The target is a YlbF family regulator from Clostridia.

Target sequence: MNIYDTAHKLAEEIRKSDECVHLAELRERAYADETNRLLLDEYKRLQVQLQMSMVGAAGEMPSEDMQRFQQLASLLYMNSDVQAYLMAEMQMQKTLADIFKILTEAAGIRFDVPEKP

Starting binder sequence: SELERVFRRFFEAKDRYEEDYEDFANGNGPDVKELGDLYLEVNHAFRQIVRYVMEALEEAEEERRRQ

Computed backbone of the complex, before any changes:
Amino acid sequence: MNIYDTAHKLAEEIRKSDECVHLAELRERAYADETNRLLLDEYKRLQVQLQMSMVGAAGEMPSEDMQRFQQLASLLYMNSDVQAYLMAEMQMQKTLADIFKILTEAAGIRFDVPEKP
Amino acid sequence: SELERVFRRFFEAKDRYEEDYEDFANGNGPDVKELGDLYLEVNHAFRQIVRYVMEALEEAEEERRRQ
């Protein structure tokens, strides 16, 4: 069995996991309301735009887009279904980061956790 | 290394987000805008992890194919 076959098996296990199924359900609930869907779409769009500005390293901070992003957050966090979705999404990102650490260590890339003060 | 730094940034940002969210949920009030800023930071660091991991896996695949 090559490493790509194993990776597909892992992907299948993630897709079937309670965590991933729950995330899909929460996403459906969060997007079910048209107003929340529009707010989430704009929030995600601005997220990408702001991240691209950070990568650009021009030293310019787009304060207007940041303010709008923050305003959207204020509206989104008033809804419990949206809150649950954003939390579950972040938890899935943590799960993937943990898996990525395993993969990088297996590939011979050292990953040392720094000591805390 | 760069990869260690990106992982550290991600976990540190996520820890800060969880602290602020807990305070928000308990009414001890960081501004929701601060939660949005941390959410953006966590997602940015996660995307950097993906980029560096994909590069490392491509190098390992190329090495395996030569053997």

Every structure and every effect on binding described here is predicted by computation, not measured.

## Positions 46 and 56

What happens when the starting binder, the first working design, receives F46A and A56R?

Predicted binding is reduced. F46, in the binder's second helix, packs against target Q93, L96 and F100, while A56 only grazes target I109. The variant has no reliable modelled placement. Losing the ring may leave a hydrophobic gap, but the substitutions cannot be judged separately.

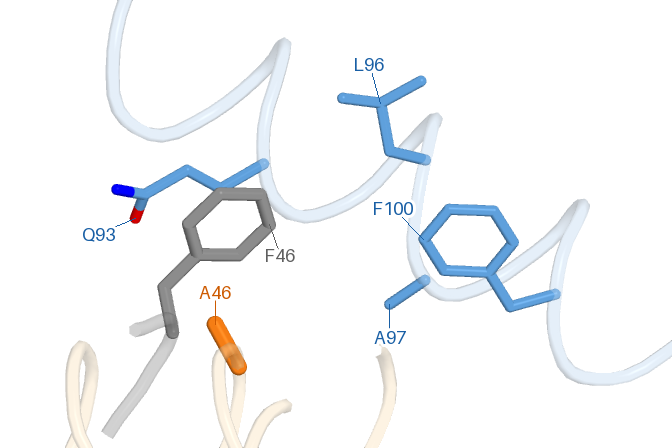
F46A near target Q93, L96, A97 and F100, with the old side chain gray, the new one orange and target residues blue. Dashes in these pictures mark polar contacts in a single prediction; the text follows the consensus of the predictions, so the two can differ.

## Position 24

Does F24Y, in the binder's first helix, make a difference?

It is predicted to be tolerated, with little effect. Both rings rest against target Y77, and tyrosine adds a hydrogen bond to that residue's backbone. The bond may merely replace one to water. F24 stays.

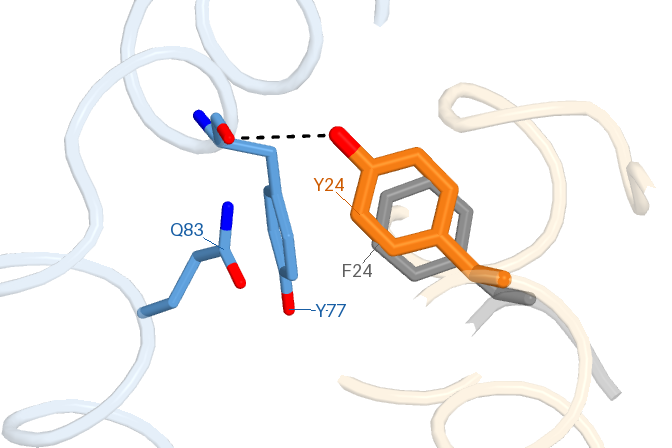
F24Y beside target Y77 and Q83.

## Position 35

How does the binder fare with L35Y?

It is expected to be a weaker binder. L35, in the second helix, also lies against target Y77. The variant's position on the target is uncertain, but a larger, stiffer side chain may not fit this space.

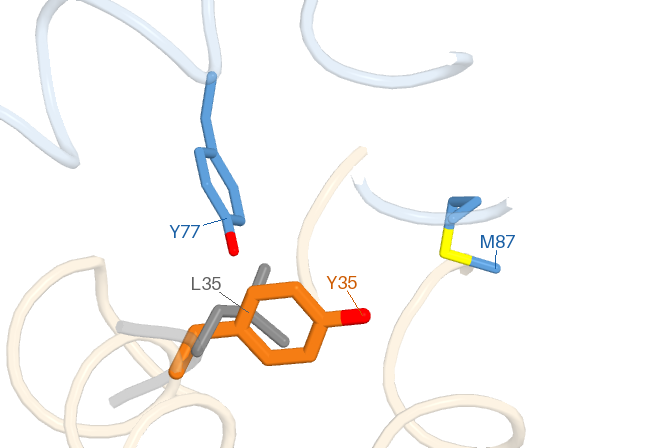
L35Y with target Y77 and M87.

## Positions 46 and 57

What about F46A together with L57V?

The pair is predicted to be damaging, and leaves no dependable pose. Binder L57 has no consistent target contact in the working design. Suspicion therefore falls on losing the ring that meets target Q93, L96 and F100, although F46A again has company.

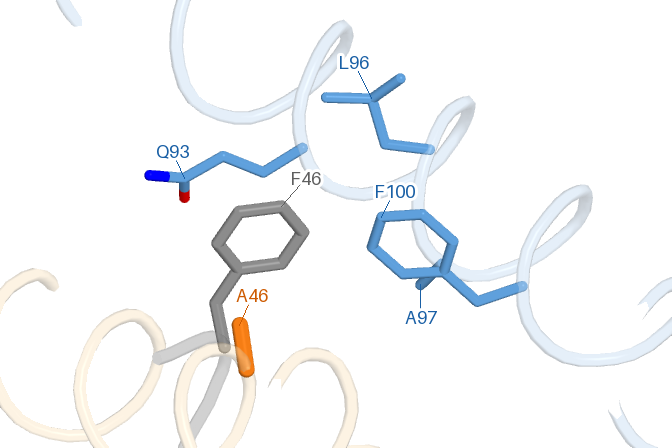
F46A near target Q93, L96, A97 and F100, with the variant overlaid on the earlier design's pose.

## Positions 35, 44 and 61

What do L35W, H44Q and E61L do in combination?

They are predicted to destabilize the complex. All lie in the binder's second helix, where L35 touches target Y77, H44 meets target Q51 and M54, and E61 touches target Y4. Tryptophan may crowd position 35, but without a trustworthy pose no single substitution can be blamed.

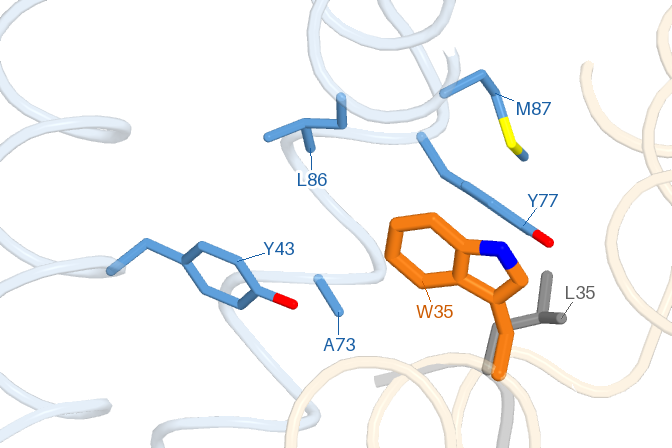
L35W among target Y43, A73, Y77, L86 and M87.

## Positions 35 and 50

How do L35I and V50W affect the binder?

This variant is predicted to bind more weakly, and its placement is unclear. Isoleucine branches closer to the backbone than leucine, which could spoil the fit against target Y77. Tryptophan adds considerable bulk where binder V50 meets target F100. Either could be responsible.

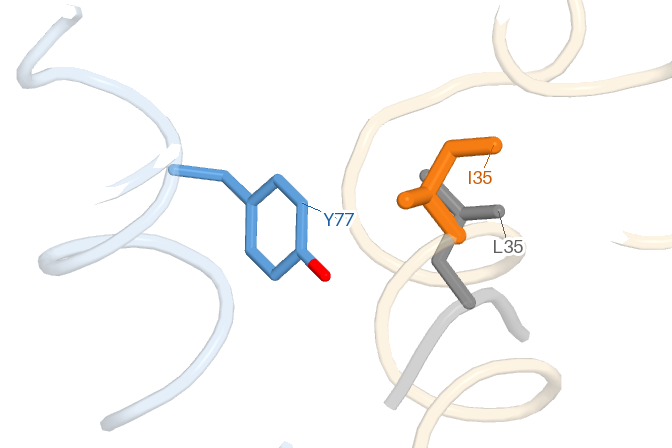
L35I next to target Y77.

## Position 37

What is the effect of D37V?

Predicted binding is improved, and this variant becomes the working design. In the binder's second helix, D37 hydrogen-bonds to target Q70, whereas valine packs against it. Binder V32 loses contact with target A73, and binder Y39 loses its bond to target K44. The gain may arise because a nonpolar group is easier to remove from water than a charged one.

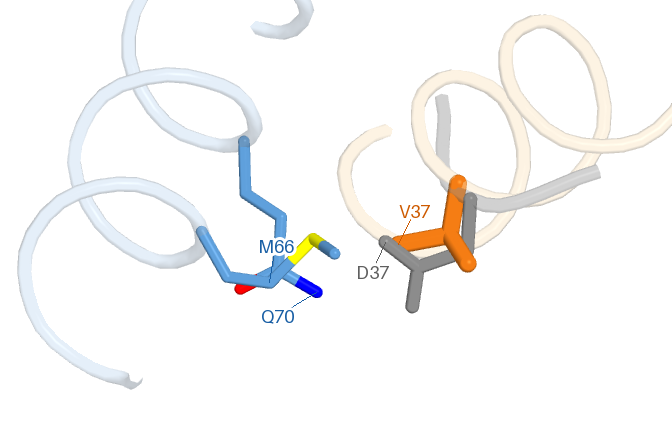
D37V with target M66 and Q70.

## Position 60

What follows from A60Q, late in the binder's second helix?

The substitution is predicted to be damaging. A60 sits against I109, in a target loop. The variant cannot be placed confidently, but glutamine may be too long or too polar for this hydrophobic neighbor. A60 stays.

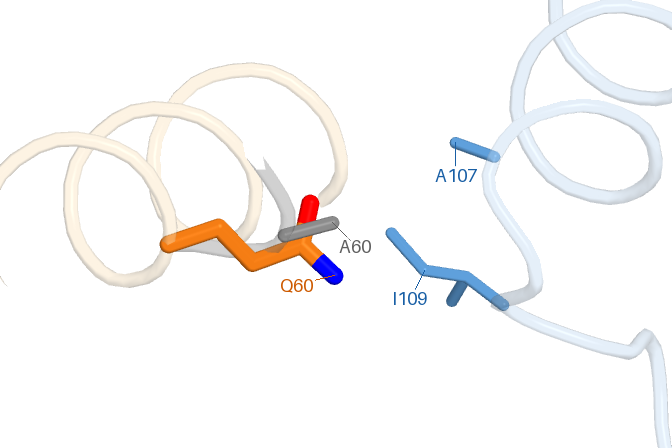
A60Q near target A107 and I109, with the variant overlaid on the earlier design's pose.

## Position 43

Does N43D alter binding?

Predicted binding is essentially unchanged. In the working design, N43 packs against target Q47. Aspartate keeps that contact and hydrogen-bonds to target Q47, Q51 and Q93, while binder R47 gains packing against Q51. Glutamine amides suit a carboxylate, but the cost of burying charge may cancel the benefit. The substitution is not kept here.

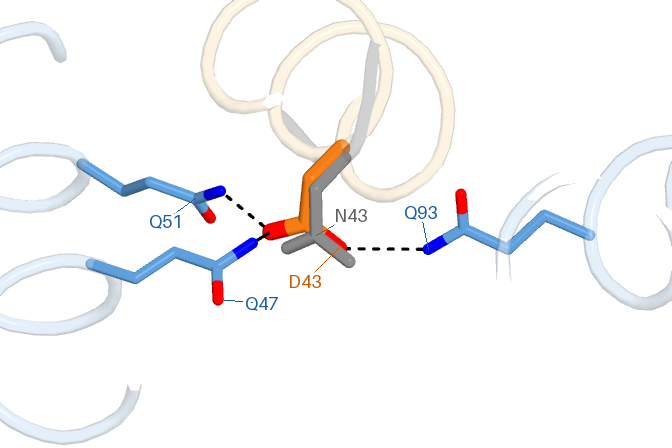
N43D among target Q47, Q51 and Q93.

## Position 46

What does F46T do on its own?

It is predicted to weaken binding, leaving no convincing pose. Small, polar threonine probably cannot cover target Q93, L96 and F100 as the ring does. This isolated substitution supports the inference that losing F46 also hurts the F46A variants.

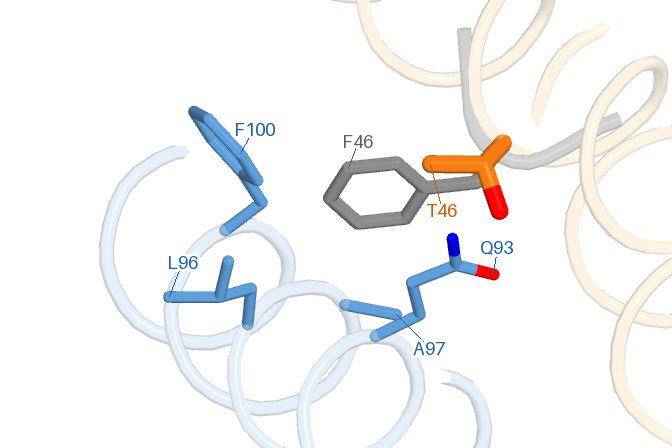
F46T facing target Q93, L96, A97 and F100.

## Positions 24 and 40

How does the pairing of F24L and L40M turn out?

The variant is expected to be a weaker binder. F24 normally meets target Y77, and L40, in the second helix, nestles among target Q47, L50, Q51 and F69. Leucine at 24 gives up an aromatic partner for Y77, but with the pose unresolved the cause remains open.

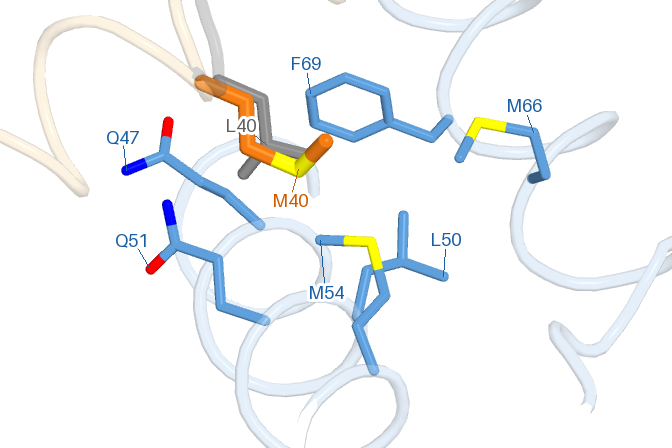
L40M surrounded by target Q47, L50, Q51, M54, M66 and F69.

## Position 49

Does shortening a side chain with I49V matter?

The substitution is predicted to be tolerated, with no clear gain. I49 only brushes target A97 and F100, and valine still brushes F100, so there seems little to lose. Binder H44 stops packing against target Q51, with no evident penalty. I49 stays.

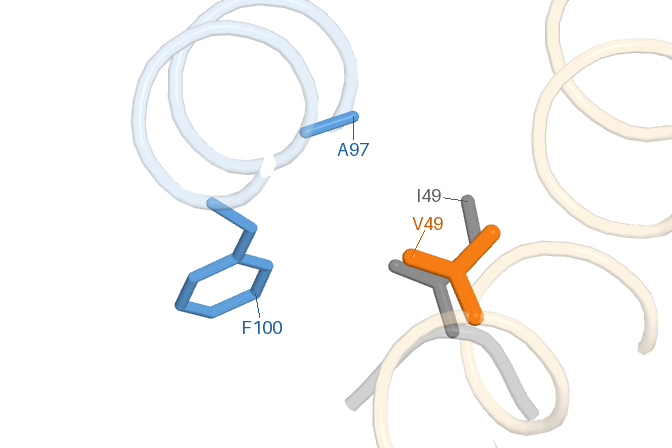
I49V near target A97 and F100.

## Positions 40, 43 and 63

What comes of combining L40M, N43D and E63R?

Together they are predicted to stabilize the complex, and all enter the working design. M40 keeps leucine's contacts with target Q47, L50, Q51 and F69, and its backbone hydrogen-bonds to Q51. D43 again bonds to target Q47, Q51 and Q93. Binder position 63 has no lasting target contact before or after.

Elsewhere, the backbone of binder G36 gains a bond to target Y43, and binder R47 loses one to target Q51. Flexible methionine may help the helix settle among the glutamines, but the credit belongs to the combination.

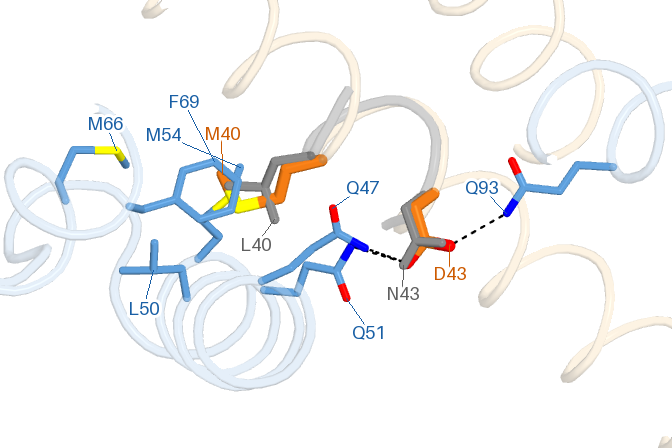
L40M and N43D with target Q47, L50, Q51, M54, M66, F69 and Q93.

## Positions 3, 24 and 53

What is the result of L3W, F24L and V53Y?

Predicted binding is reduced, so none is kept. W3 touches target T104 just as L3 does. L24 scarcely reaches target Y77, and Y53 only skims T104, where V53 packs against both F100 and T104.

Binder K14, E18 and Y39 gain packing, but binder Y21 and Y39 lose bonds to target Q83 and the L86 backbone, respectively. Both variants containing F24L fare worse, which suggests, without proving, that target Y77 favors a ring at 24.

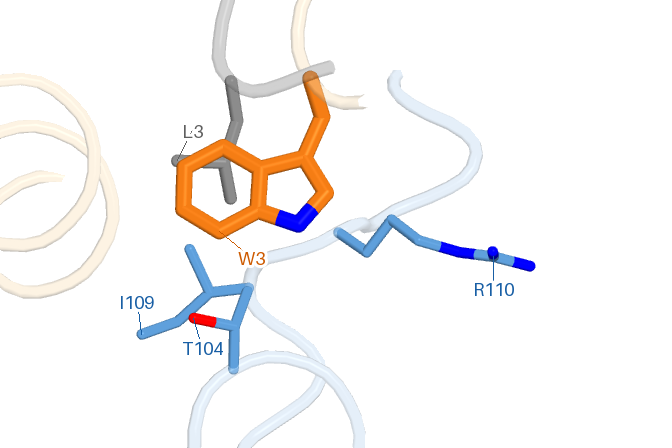
L3W beside target T104, I109 and R110.

## Positions 14 and 53

How does the binder respond to K14F and V53I?

It is predicted to bind more tightly, and both substitutions are carried forward. In the first helix, F14 keeps lysine's contacts with target M90 and K94 and adds Q91. A ring suits methionine and the nonpolar stem of lysine, and removes a positive charge near K94. I53, unlike V53, leaves target F100 and only grazes T104.

Binder F11 now meets target A97, and binder Y39 packs against target Y43 and bonds to K44. The bonds from binder Y21 to target Q83 and from Y39 to the target L86 backbone disappear. F14 is the likelier contributor, though it is not tested alone.

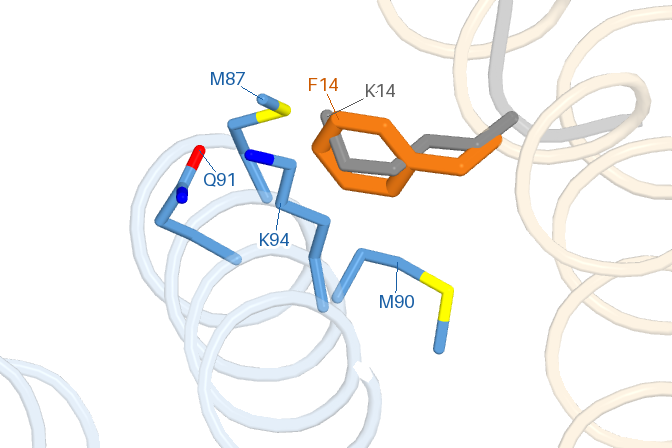
K14F with target M87, M90, Q91 and K94.

## Position 39

What happens with Y39G, in the binder's second helix?

The substitution is predicted to be advantageous and joins the working design. Y39 packs against target Y43, Q47, L86 and M90 and hydrogen-bonds to K44 and E89. Glycine makes only faint contact with Q47 and M90, and the backbone bond from binder G36 to target Y43 is lost.

These contacts do not explain the gain, and glycine usually destabilizes helices. Perhaps the tyrosine crowds the interface.

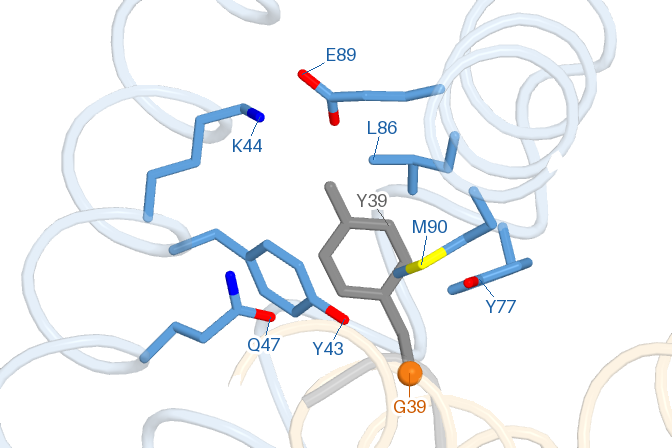
Y39G among target Y43, K44, Q47, Y77, L86, E89 and M90.

## Positions 40, 46 and 50

What do M40F, F46H and V50A do together?

They are predicted to be severely damaging, and none is adopted. F40 retains methionine's side-chain contacts and reaches target M61 and M66, but loses the backbone bond to Q51. H46 touches target Q93 while abandoning L96 and F100, and A50 loses valine's light contact with F100.

Binder H44 and R47 gain contacts around target Q51, while binder D43 loses its bond to Q93. Uncovering the hydrophobic L96 and F100 patch plausibly outweighs the gains and fits the other results at 46, though F40 could also contribute.

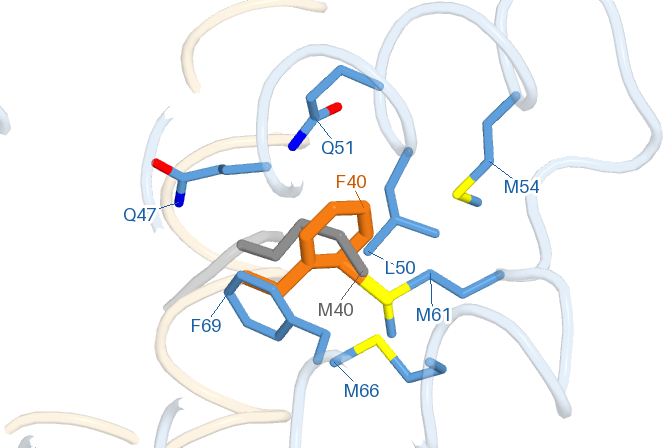
M40F amid target Q47, L50, Q51, M54, M61, M66 and F69.

## The design and its target

The best design carries K14F, D37V, Y39G, L40M, N43D, V53I and E63R. It is predicted to bind far more tightly than the starting binder, with a confidently modelled interface.

Final binder sequence: SELERVFRRFFEAFDRYEEDYEDFANGNGPDVKELGVLGMEVDHAFRQIVRYIMEALEEAEERRRRQ

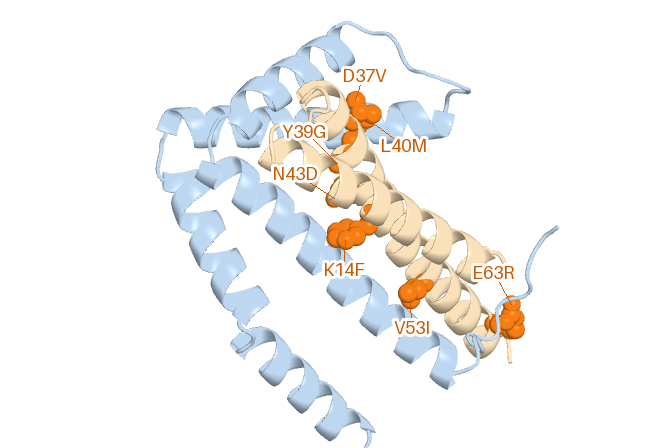
The whole final complex, with the target pale blue, the binder pale orange and side chains that differ from the start shown as orange spheres.

What does this target want from a binder?

The predictions favor broad nonpolar packing from both binder helices. Phenylalanine at 46, covering target Q93, L96 and F100, has the most consistent support. Binder F7, F10, F11 and F14 line the target helix from M90 to K101, though only position 14 is varied. Around target Y77, the predictions favor leucine at 35 and phenylalanine or tyrosine at 24, alongside the untested binder Y17 and Y21.

Valine is favored over aspartate at 37, against target Q70, and glycine over tyrosine at 39. Methionine at 40, by target L50 and F69, and aspartate at 43, among target Q47, Q51 and Q93, are favored as part of a combination.

The predictions argue against small or polar residues at 46, tyrosine at 35 and glutamine at 60. Less certainly, they disfavor tryptophan or isoleucine at 35, leucine at 24 and replacing V50. Extra hydrogen bonds alone bring no clear predicted gain at 24 or 43.